Researcher: The target is a transcriptional regulator from Burkholderiaceae, possibly just one domain of it.

Target sequence: MTPEELKKAVEAAGGQTAVAKKIGCTSQAVSKWCNTGEVPIKRLVDFEKATGVPRQDLYPDLFKTKPRRKAASPEPVAA

Starting minibinder: QLLKARYEEYNRKGAEGVYKILVLETEDSLKDPELYLKMAMEVLKELEKASEFKIRNEGDDFFEISYTSSGGKREAFIIIVDNKLIIFIRQ

Predicted complex (target, then binder):
Amino acid sequence: MTPEELKKAVEAAGGQTAVAKKIGCTSQAVSKWCNTGEVPIKRLVDFEKATGVPRQDLYPDLFKTKPRRKAASPEPVAA
Amino acid sequence: QLLKARYEEYNRKGAEGVYKILVLETEDSLKDPELYLKMAMEVLKELEKASEFKIRNEGDDFFEISYTSSGGKREAFIIIVDNKLIIFIRQ
């Protein structure tokens, strides 16, 4: 998961401070995860519960799930 | 039923250090998380010579355990998705 995707997910869940409170960690720790795109293994399940981000999205090469959503195809420009 | 097991190294520094990863794949998703834990402990006994298992935390689809191996005390996180168990063994 990219840092930008992680930041969006955290904001949707109420922001870094709200997510940190749900997990029981510091807001600085959540900020570090957002900047790296990596959530610690110790926090993976708690992060999923706090944000709704499935664990397989955080480490897709380990969990190997098929995405249900696909990027929209670009549409041709019409006149 | 266990279909395969493999080791991978997970060394992303931002994730609190280095983990050795044991990936177990079953034929079908098991309904009972205790069956996954039993399978994980059996594989750890065989591959890590693990003993003295203790459950430190658990939920519907994860376990945090400790055990004694030939290299000393280990901590592991077992995370379950569908028919896979991912065992993160802290180095």

Modeller: All structures and binding outcomes here are computed, and none is measured.

Researcher: What does Y10D+F88Y do to the binder?

Modeller: It is predicted to bind worse, and its placement on the target is uncertain. Binder Y10 only grazes target Y59, whereas F88 rests against target I41 and L62. A hydroxyl may be unwelcome among those hydrophobic side chains, though either edit could be responsible.

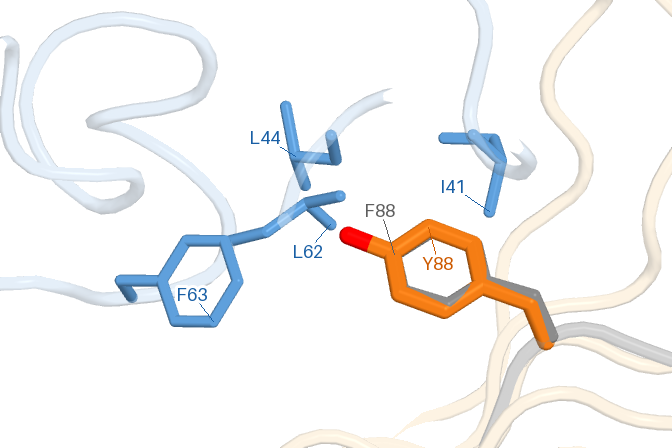
F88Y overlaid on the earlier pose near target I41, L62 and F63, with the old side chain gray, the new one orange and target residues blue. Dashes in these pictures mark polar contacts in a single prediction; the text counts only contacts that most of the models share.

Researcher: And A15P+T68S+K84R?

Modeller: Predicted binding is about the same. In the current lead, A15 brushes target E38, P40 and Y59, K84 skims target L62, F63 and K64, and T68 makes no lasting contact. No reliable pose shows what the replacements do.

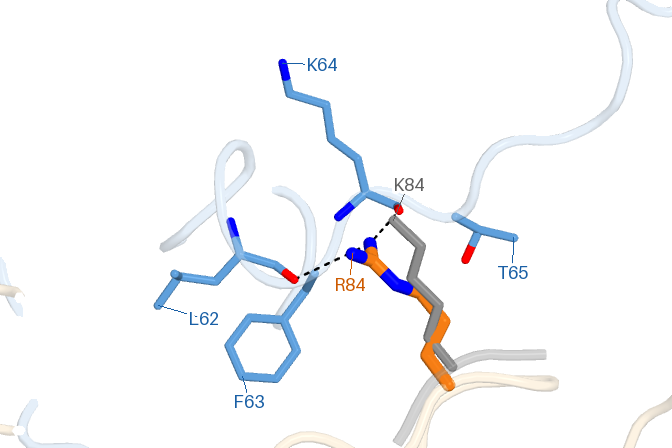
K84R beside target L62, F63, K64 and T65.

Researcher: How about R12N+F88W?

Modeller: This candidate is predicted to bind worse. Asparagine lacks the charge for binder R12's salt bridge with target E38, and tryptophan may be too bulky beside target I41 and L62. Without a dependable pose, both explanations are guesses.

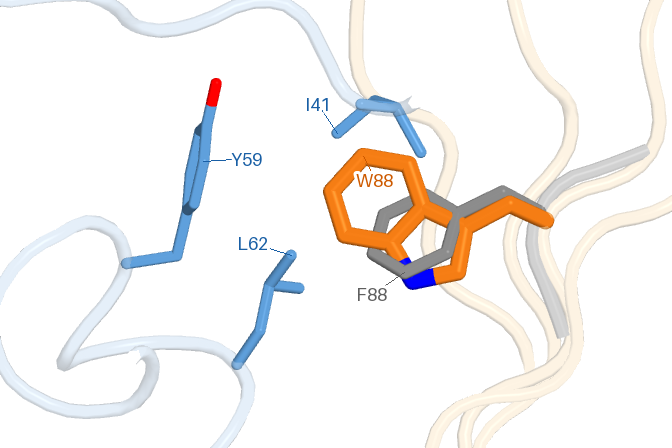
F88W overlaid on the earlier pose near target I41, Y59 and L62.

Researcher: What comes of G14V+V81A+I86T?

Modeller: Worse predicted binding, with no settled pose. Binder G14 hardly reaches target E38, but strand residues V81 and I86 both meet target F63, and V81 also meets R55 and Q56. Shrinking one and making the other polar plausibly strips hydrophobic cover from F63.

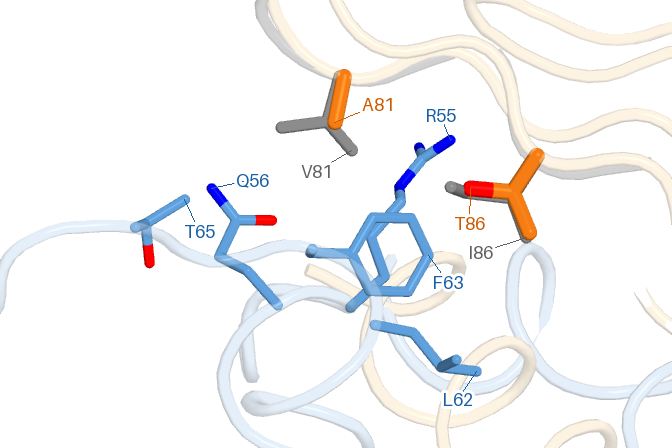
V81A and I86T overlaid on the earlier pose near target R55, Q56 and F63.

Researcher: What about D82F+F88Y?

Modeller: It is expected to bind worse, and cannot be placed reliably. Binder D82 is a loop residue without a stable target contact. Suspicion again falls on disturbing F88's fit with target I41 and L62, although that edit is never alone.

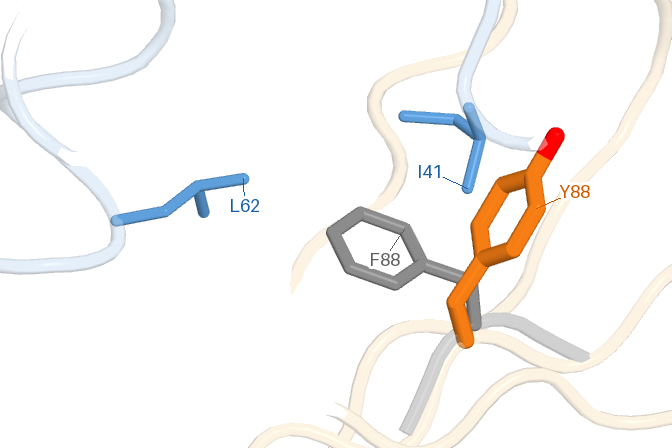
F88Y overlaid on the earlier pose beside target I41 and L62.

Researcher: And K84R by itself?

Modeller: The prediction is essentially unchanged. Arginine keeps the positive charge where binder K84 lightly touches target L62, F63 and K64, but the pose is too uncertain to assign new contacts.

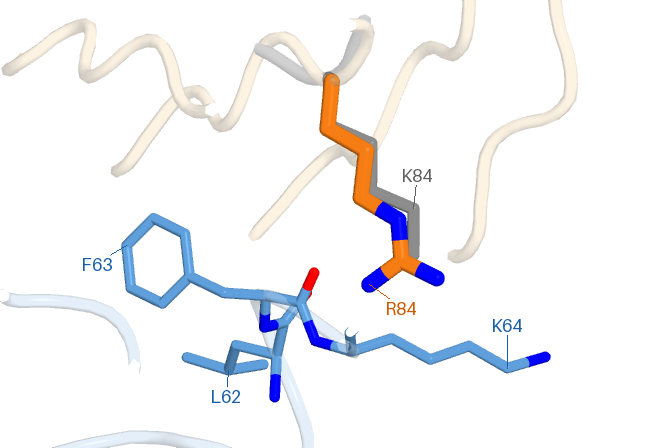
K84R overlaid on the earlier pose near target L62, F63 and K64.

Researcher: How does E8D+E16P+K84M fare?

Modeller: It is predicted to bind worse. Binder E8 and K84 are marginal contacts, while loop residue E16 lies against target P40. Proline there might distort the loop, but with three edits and no trustworthy pose, the cause stays open.

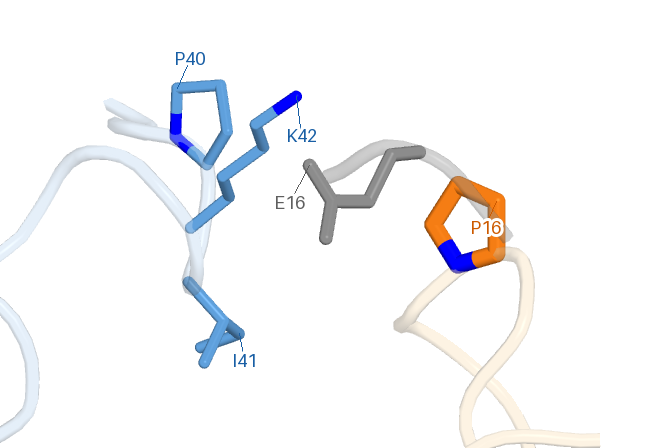
E16P overlaid on the earlier pose near target P40, I41 and K42.

Researcher: What happens with I79L+I80Y?

Modeller: Predicted binding gets worse. Binder I79 contacts target F63, and I80 just reaches target R55. Both edits replace β-branched residues, which suit strands, so the sheet may suffer, though the pose is too doubtful to say.

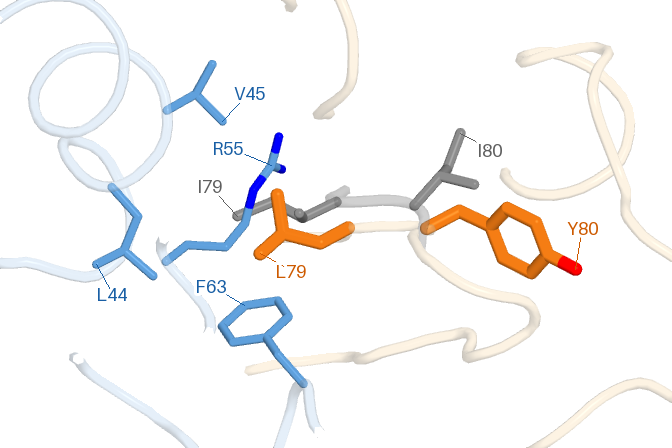
I79L and I80Y near target L44, V45, R55 and F63.

Researcher: And A15E+F62H+I79A?

Modeller: It comes out roughly level in predicted binding, with no convincing pose. Binder A15 is peripheral, but F62 meets target V45 and I79 meets target F63. Making F62 more polar and I79 smaller looks costly, so the contacts don't explain this result. The starting design remains the current lead.

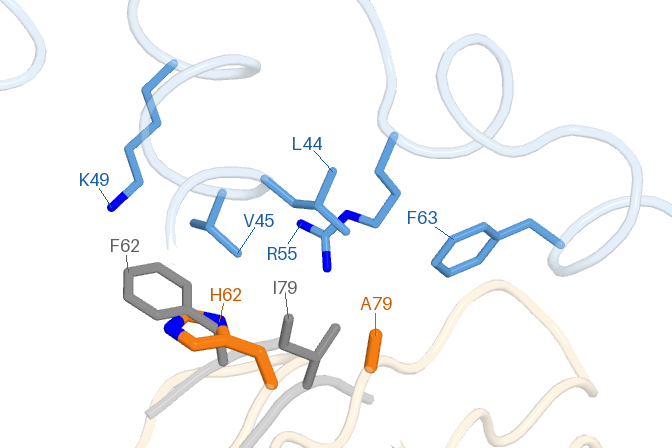
I79A and F62H near target V45, R55 and F63.

Researcher: What does F77Y+I79F give?

Modeller: It is predicted to bind better and becomes the current lead. Binder Y77 keeps the old ring's contacts with target I41 and K42. Where I79 met only target F63, F79 also reaches L44, V45 and R55. The larger ring probably fills this mostly hydrophobic patch more fully, though the tyrosine may contribute too.

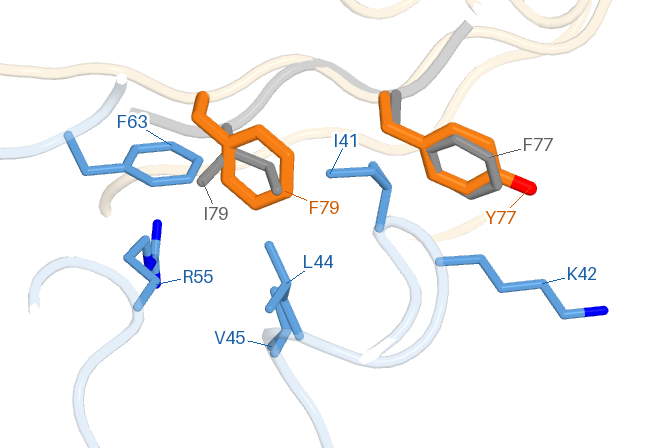
I79F and F77Y against target I41, K42, L44, V45, R55 and F63.

Researcher: How about M39L?

Modeller: Predicted binding hardly moves, so the edit is not kept. Neither methionine nor leucine at this position in the binder's helix holds any contact with the target.

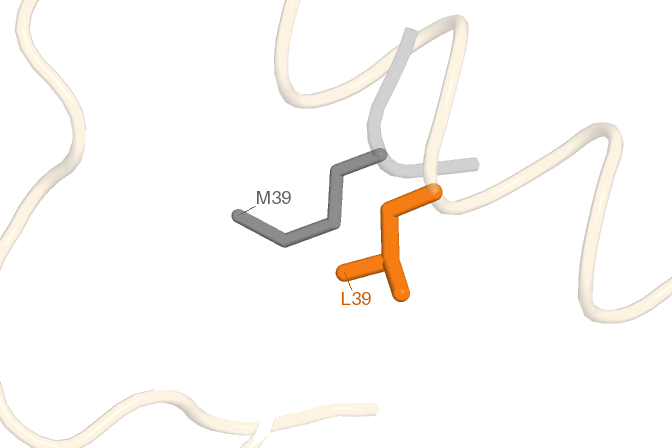
M39L, with no target residue close enough to be drawn.

Researcher: And G14F+E16D+I86L?

Modeller: This one is expected to bind better, and all three edits enter the current lead. Binder G14 only skirted target E38, V39, P40 and Y59, whereas F14 nestles against I41, Y59 and L62. D16 stays on target P40 and adds a hydrogen bond to I41's backbone. L86 keeps target F63 and gains L62. Extra hydrophobic burial and a well-placed short carboxylate could both help, so no single edit gets the credit.

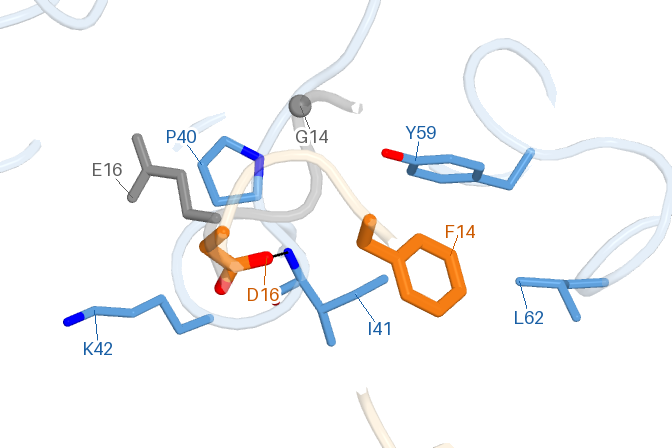
G14F and E16D near target P40, I41, Y59 and L62, with the old binder overlaid on the new pose.

Researcher: What about A15P alone?

Modeller: It is predicted to bind better and is carried forward. Binder A15 touched target P40, while proline spreads across E38, V39 and P40. Its ring adds surface and may stiffen the loop. The earlier candidate containing it showed no gain, so the benefit may depend on its surroundings, such as the new F14 and D16.

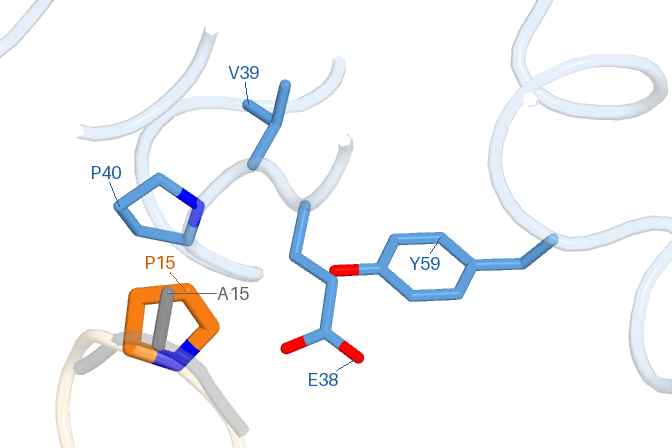
A15P beside target E38, V39, P40 and Y59.

Researcher: How does R6E+P15A do?

Modeller: Worse, by prediction. Binder position 6 has no persistent target contact with either charge. Alanine at 15 gives up target E38 and V39 and retains only P40, which fits the gain from proline alone. P15 stays.

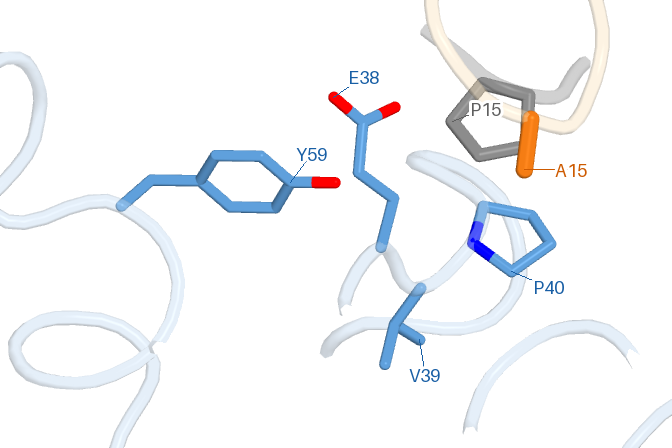
P15A beside target E38, V39, P40 and Y59.

Researcher: And S29D+K84R?

Modeller: The pair is predicted to bind better and joins the current lead. Binder loop position 29 stays out of contact. K84 merely brushed target L62 and K64, but R84 hydrogen-bonds to the backbone of both, something arginine's forked tip suits. The backbone of binder E27 also gains a hydrogen bond to target R68. K84R alone was neutral in the starting design, so it may need the remodelled interface, or S29D may help indirectly.

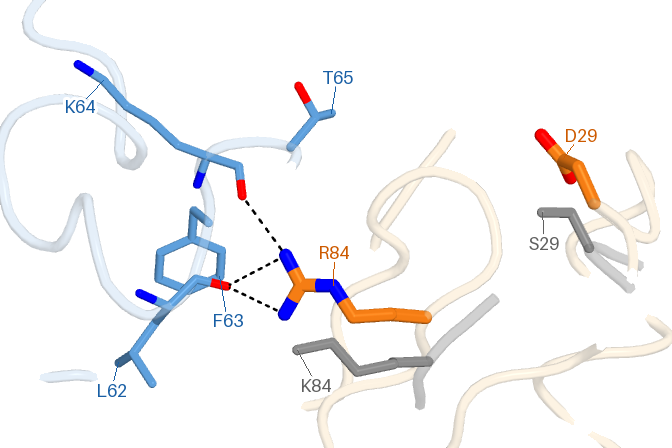
K84R beside target L62, F63, K64 and T65.

Researcher: What does A5V+Y10K+G71K do?

Modeller: Predicted binding is about the same, and the current lead stands. Binder positions 5 and 71 make no regular target contact before or after, and K10 loses Y10's faint touch on target L62. Elsewhere, binder E27 loses its bond to target R68, F79 its contact with target V45, and R84 its bond to target L62. The contacts don't explain why this costs so little.

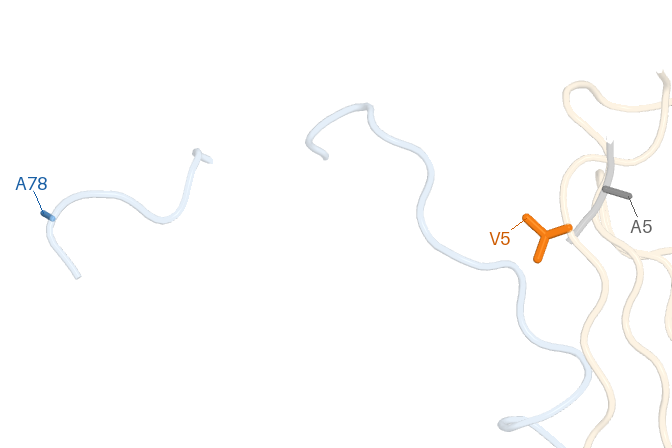
A5V near target A78.

Researcher: Which design is best overall?

Modeller: The one carrying G14F+A15P+E16D+S29D+F77Y+I79F+K84R+I86L. It is predicted to bind far better than the start, with a confidently modelled interface.

Its sequence: QLLKARYEEYNRKFPDGVYKILVLETEDDLKDPELYLKMAMEVLKELEKASEFKIRNEGDDFFEISYTSSGGKREAYIFIVDNRLLIFIRQ

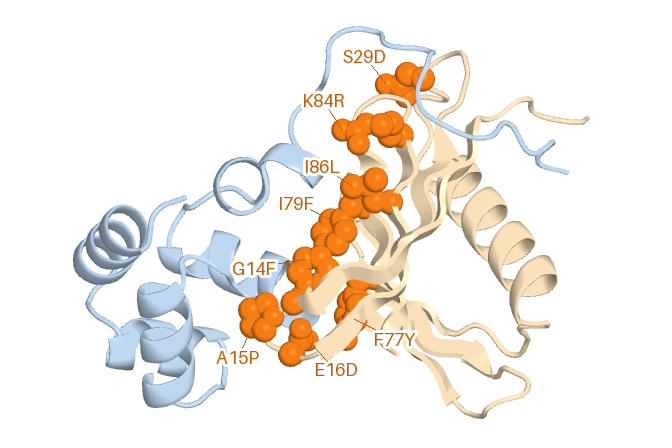
The whole final complex, with the target pale blue, the binder pale orange and side chains that differ from the start as orange spheres.

Researcher: What does this target want from a binder?

Modeller: The predictions favor broad hydrophobic cover, largely aromatic, over target I41, V45, Y59, L62 and F63. On the binder's strands, F14, Y19, Y77 and F88 surround I41, with F14 also reaching Y59 and L62. Binder F62 and F79 cover V45, while F79, V81, L86 and F88 gather around F63. In the binder's loop, proline at 15 suits target E38 to P40, with D16 alongside.

Around that core, the predictions favor polar partners: binder R84 for the backbone of target L62 and K64, binder D61 for target R55, and binder R12, which now pairs with target D61 instead of E38.

They argue against tyrosine or tryptophan at binder 88, proline at 16, returning to alanine at 15, and smaller or more polar residues at 81 and 86, though each of those warnings comes from combined edits.